Designing a minibinder against bacterial single-stranded DNA-binding protein

This site on bacterial single-stranded DNA-binding protein poses a mixed chemical problem: a strand offers backbone hydrogen bonds, nonpolar side chains lie beside it, and charged residues flank both. A binder has to replace the water around these groups with suitable partners.

Target sequence: MPGLNRVQLIGYLGKDPETRYTPSGKKVCTFRMGVTRRWRDQDNTPHEATDWINIEAWGRLGEICQQYLSKGRLVYVEGRLQIDRVGEEDDTRYYAKVVASQMQMLDRKPEEPEPEEEAPVEAAA

Starting 67-residue minibinder: GLTAIIKDADGRVVVAEIAEDDDDEGAFRRARRVIDQALETNDAVNVEFFDDDGVVRLRLLRRRRHQ

Folding the sequences together gives this model.
Amino acid sequence: MPGLNRVQLIGYLGKDPETRYTPSGKKVCTFRMGVTRRWRDQDNTPHEATDWINIEAWGRLGEICQQYLSKGRLVYVEGRLQIDRVGEEDDTRYYAKVVASQMQMLDRKPEEPEPEEEAPVEAAA
Amino acid sequence: GLTAIIKDADGRVVVAEIAEDDDDEGAFRRARRVIDQALETNDAVNVEFFDDDGVVRLRLLRRRRHQ
Repeated sequence: MPGLNRVQLIGYLGKDPETRYTPSGKKVCTFRMGVTRRWRDQDNTPHEATDWINIEAWGRLGEICQQYLSKGRLVYVEGRLQIDRVGEEDDTRYYAKVVASQMQMLDRKPEEPEPEEEAPVEAAA
Repeated sequence: GLTAIIKDADGRVVVAEIAEDDDDEGAFRRARRVIDQALETNDAVNVEFFDDDGVVRLRLLRRRRHQ
């Protein structure tokens, strides 16, 4: 039986998506999502931290991400976690990414930047 | 596999890979679930299904209530 590997994320794009071609000629779209965690400590002081997650989108999904997404857009992404091991035995590095299988746009700003009065974090919280 | 692209009246896009290697019926159920969710907040959505070559295999207009 295969294992379960499913990641679900909601967050903002940190930069415009980039499209590259692999050595085999396949097109891949990449972007980073900022996913913010918020909590309060025992003194009821608010805290937040943002996790930056690398997203990889292939094929038609990637073309749509490249076409419709830009820095600052709010999106839902679902996919699988992939851990790449890179380097030699004495200098191995591990890179995490999410290979997307679904993307949903959650905001409605097709032409212009976000309104400055609606801070996404404060207004959405 | 197939890729579904769903556009609502607000210009928002949902894109999902529909067919996995193992089970096309499960993929269609998943697509229907996404479409049904979009229709909870919209009167109608346009849906296109693309194959791996980028060819549109099916186009649908789905409405929340049949008139």

All structures and changes in binding described here are computed, and none has been checked by experiment. Each trial mutates the current lead, initially the starting design, and is compared with it. Mutations carry forward only where stated. Residues belong to the binder unless labelled as the target's.

1. A16L and F50S replace an alanine touching target Q102 and a phenylalanine against target R60. The pair is predicted to impair binding. No reliable pose emerges, so contacts cannot show whether the added bulk or the missing ring is responsible.

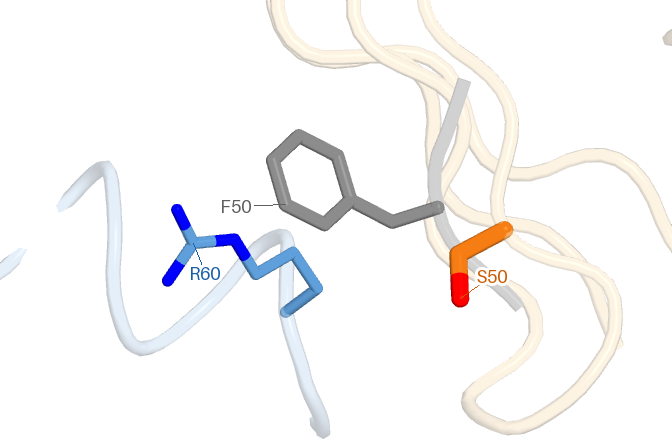
F50S near target R60, overlaid on the earlier pose, with the old side chain gray, the new one orange and the target blue. Here and below, any dashes link polar atoms that lie close in one sampled model; a bond that most other predictions lack is treated as absent in the text.

2. D10L changes a loop aspartate that grazes target R108. This is predicted to be damaging. The variant cannot be placed with confidence, though a greasy side chain may be a poor fit for this loop.

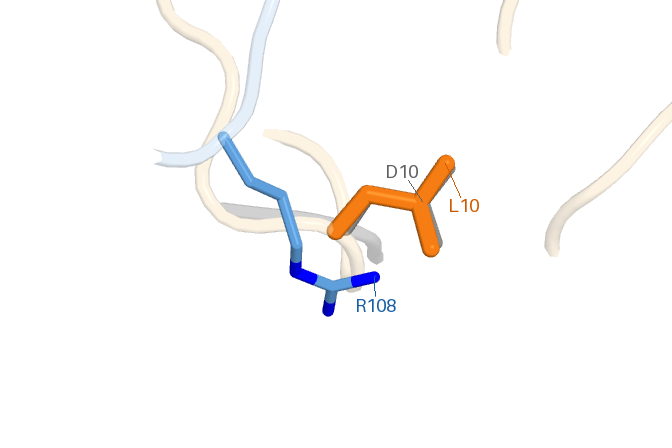
D10L beside target R108.

3. E17N comes with F50Y. E17 touches target L61 and S101, sharing a backbone hydrogen bond with the latter, while F50 meets target R60. Both are predicted to be tolerated together. N17 only brushes target S101, but Y50 keeps the arginine contact, as expected of a similar ring.

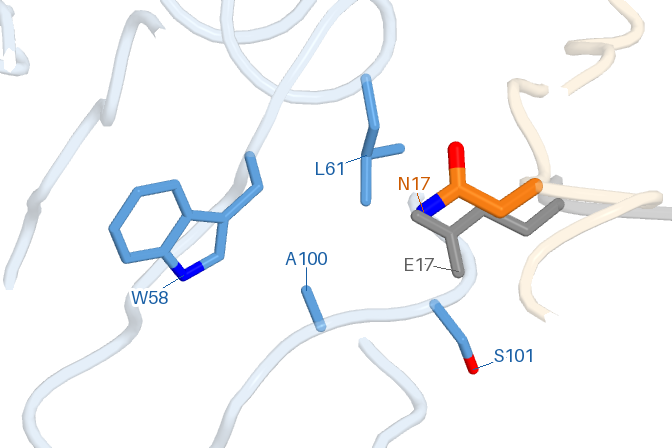
E17N with target W58, L61, A100 and S101.

4. V13L and I18A alter a valine that contacts target Y68 and M105, bonding to the latter's backbone, and an isoleucine with no steady partner. Binding is predicted to improve, and this becomes the current lead. In a shifted pose, L13 also reaches target I64 and E111, while A18 touches target L61. Backbone bonds now join V14 to target M105 and A18 to target S101. The strand pairing appears to slide by one residue into a better fit, though neither mutation can be credited alone.

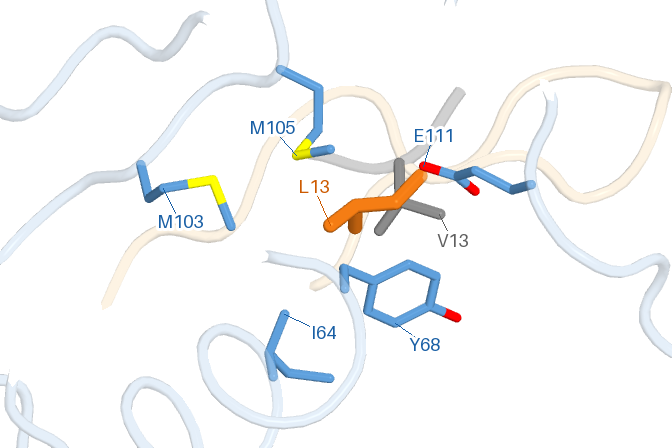
V13L among target I64, Y68, M103, M105 and E111, with the old binder overlaid on the new pose.

5. V15A trims a second-strand valine now lying against target Q102 and Q104. The mutation is predicted to be advantageous and is kept. A15 retains target Q104, while in the binder's helix V34 reaches target Q102 and Q37 hydrogen-bonds to target Q104. The smaller side chain probably lets the two proteins sit closer.

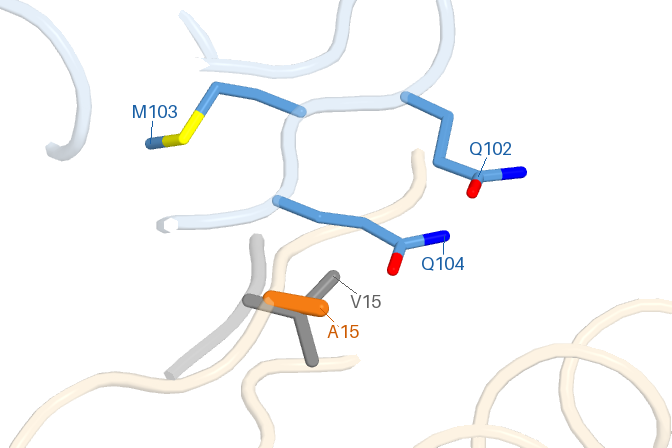
V15A facing target Q102, M103 and Q104.

6. L13Y and E17H replace the leucine nestled among target I64, Y68 and M105 and the glutamate beside target Q102. Together they are predicted to be severely damaging. Y13 adds a hydrogen bond to the target M103 backbone and H17 keeps its neighbor, but the pose shifts and Q37 loses its bond to target Q104. Tyrosine may be too bulky here, although histidine could contribute.

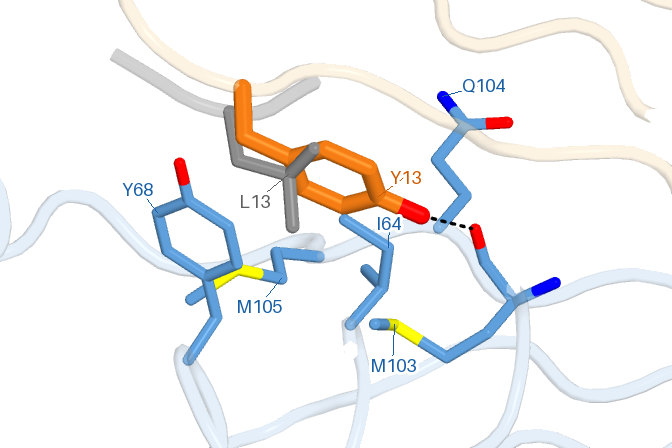
L13Y with target I64, Y68 and M103 to M105.

7. E17V changes that same glutamate against target Q102. It is predicted to improve binding and joins the current lead. V17 holds the contact as the pose shifts: A16 meets target I64 and E20 hydrogen-bonds to target S101, while the helix contacts gained in trial 5 disappear. Valine's preference for strands plausibly steadies the paired segment.

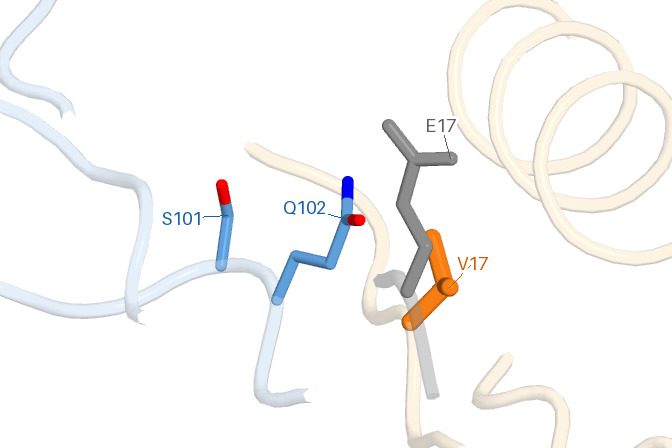
E17V beside target S101 and Q102.

8. A16G and F50H alter an alanine that touches target I64 and pairs with the target M103 backbone, plus the ring against target R60. The combination is predicted to be advantageous, and both carry forward. G16 keeps the backbone bond and H50 the arginine contact, while T3 gains target L61 and A18 settles against target S101. Removing the methyl may let the strand lie closer, but its effect is not isolated.

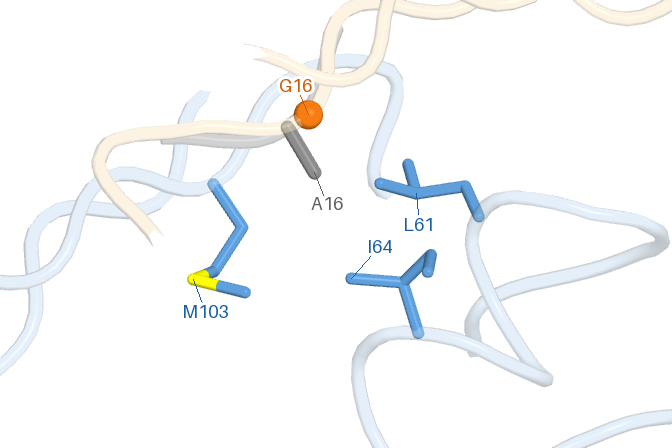
A16G near target L61, I64 and M103.

9. K7R swaps a first-strand lysine that hydrogen-bonds to target Y68. Predicted binding is essentially unchanged. Arginine makes the same bond, suggesting that either donor serves, and a new salt bridge from R12 to target E111 brings no evident benefit.

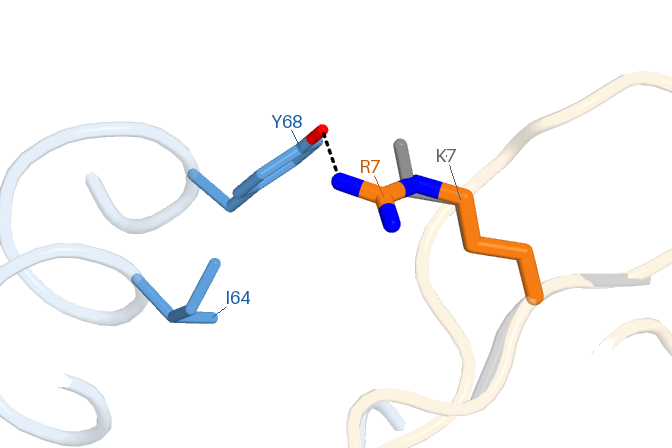
K7R with target I64 and Y68.

10. D8E and H50E change a loop aspartate just within reach of target R108 and the histidine against target R60. The pair is predicted to be tolerated. Each glutamate forms a salt bridge with its neighboring arginine, but the cost of shedding water may cancel the attraction, and T3 loses target L61.

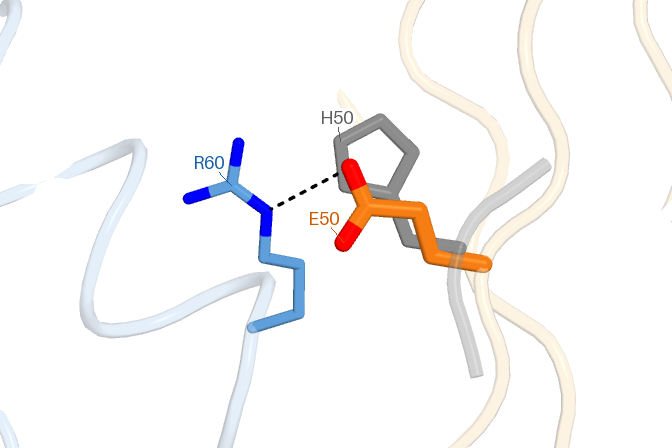
H50E beside target R60.

11. K7A and R30Q remove the lysine bonded to target Y68 and a helix arginine that skims target E78, S101 and Q102. This variant is predicted to impair binding. A7 has no stable contact, Q30 only brushes target Q102, and E20 loses its bond to target S101. The missing hydrogen bonds are a likely cause, with each mutation's share unresolved.

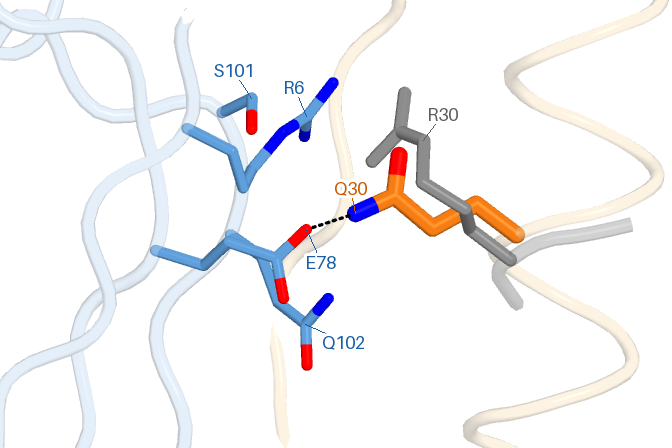
R30Q near target R6, E78, S101 and Q102.

12. A18T enlarges an alanine that touches target L61 and pairs with the target S101 backbone. The change is predicted to be neutral. T18 preserves these interactions, so there seems to be room for a small branched side chain. Elsewhere, R12 forms a salt bridge with target E111.

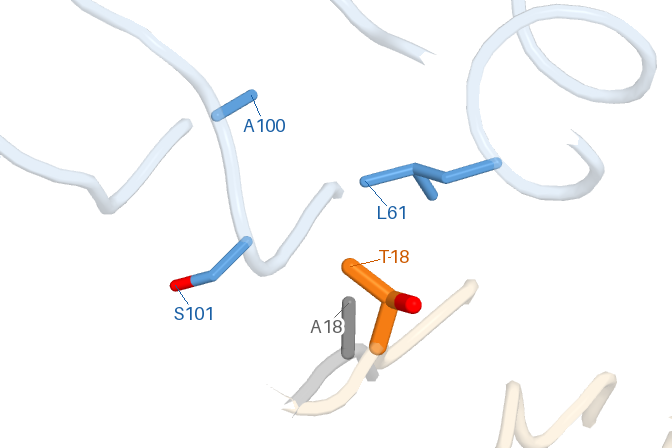
A18T with target L61, A100 and S101.

13. L13W replaces the leucine contacting target I64, Y68 and M105. Tryptophan is predicted to be damaging. It keeps those neighbors and adds target C65, L69 and M103, so lost contacts do not explain the result. Accommodating the large, rigid ring may strain the loop.

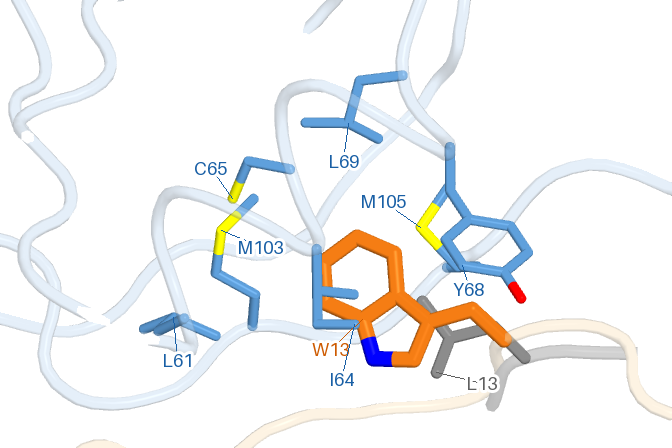
L13W among target residues including I64, C65, Y68, L69, M103 and M105.

14. A15V and D51E change the alanine against target Q104 and a loop aspartate marginally touching target R60. They are predicted to impair binding greatly. The binder adopts a different pose, where E51 forms a salt bridge with target R60 and V15 has no steady partner. Crowding by valine would agree with trial 5, though the new bridge might also favor the displacement.

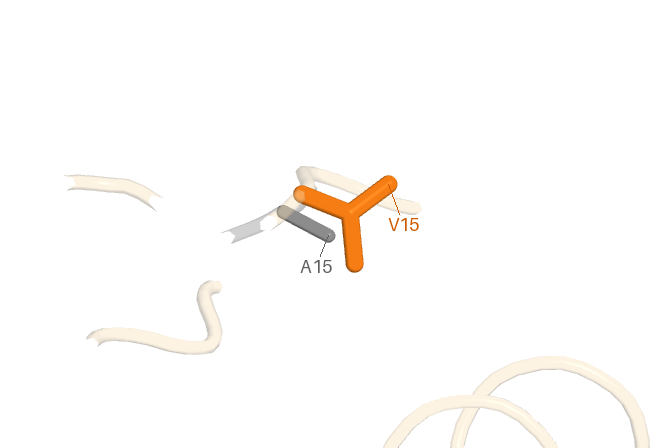
A15V, with the old binder overlaid on the new pose and no target residue close enough to draw.

15. D10T alters a loop aspartate that now has no lasting target contact. Threonine is predicted to be tolerated. It likewise stays clear of the target, although E20 loses a salt bridge to target R6. A small polar residue may suit this loop better than leucine, which was tried in a different background.

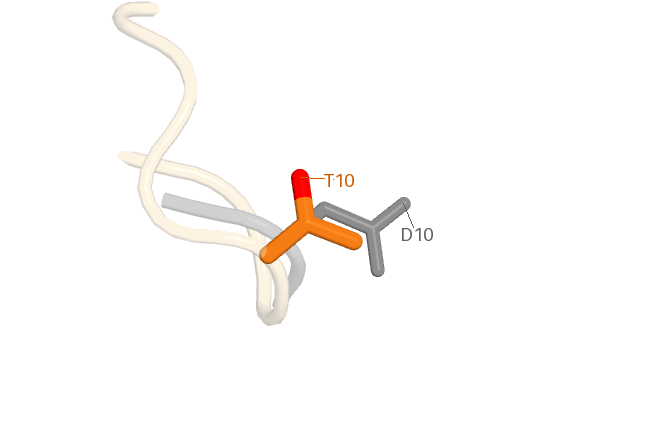
D10T, with no target residue near enough to show.

16. R12N and V17I replace an arginine near the similarly charged target R108 and the valine against target Q102. Predicted binding stays about level. N12 grazes target K109 and I17 retains the glutamine contact. Isoleucine probably serves much as valine does, and relieving the repulsion brings no apparent gain.

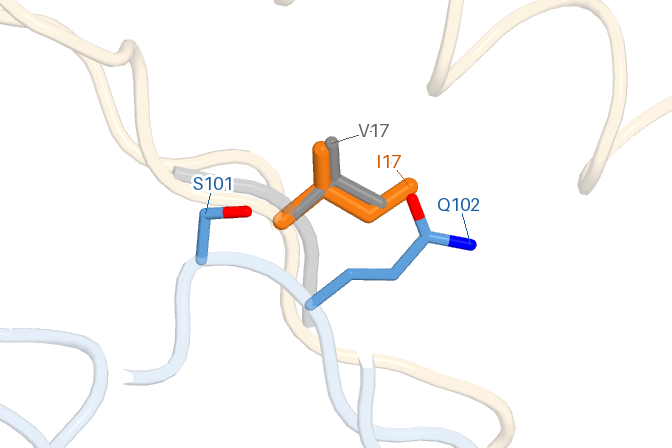
V17I beside target S101 and Q102.

17. L13P and R30F change the leucine among target I64, Y68 and M105 and the arginine lightly touching target E78, S101 and Q102. The result is predicted to be highly damaging. P13 loses target M105, F30 finds no stable partner, and the links from K7 to target Y68 and E20 to target R6 vanish. Proline may distort the approach to the paired strand, though R30F could share the blame.

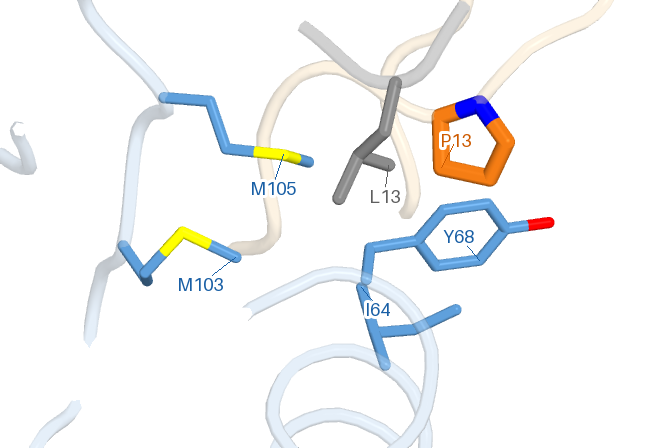
L13P with target I64, Y68, M103 and M105.

The best design overall comes from trial 8. It carries V13L, V15A, A16G, E17V, I18A and F50H, and is predicted to bind far better than the start, with a confidently modelled interface.

Final sequence: GLTAIIKDADGRLVAGVAAEDDDDEGAFRRARRVIDQALETNDAVNVEFHDDDGVVRLRLLRRRRHQ

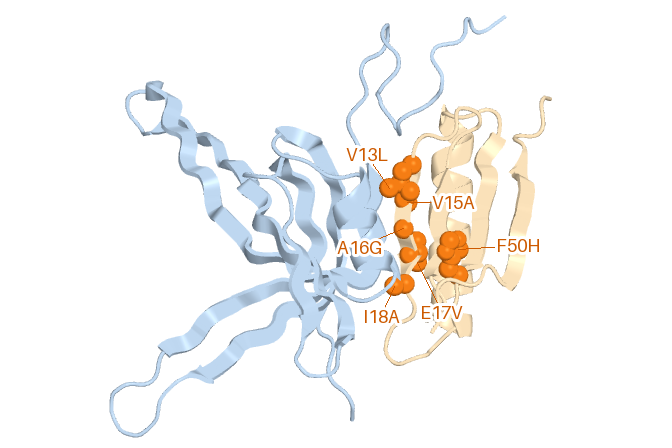
The final complex, with the target pale blue, the binder pale orange and side chains that differ from the start as orange spheres.

The predictions favor a binder strand whose backbone at positions 14, 16 and 18 pairs with target M105, M103 and S101. Its side chains are best kept compact: alanine at 15, glycine at 16 (tested only alongside F50H), and alanine or threonine at 18, with valine or isoleucine at 17. Leucine at 13 suits the nonpolar patch of target I64, Y68 and M105.

Around that core, the models favor lysine or arginine at 7 to hydrogen-bond with target Y68, while position 50 accepts several side chains against target R60. They argue against large aromatics or proline at 13, extra bulk at 15 and possibly 16, and leucine at 10. Extra salt bridges at the rim bring no predicted advantage.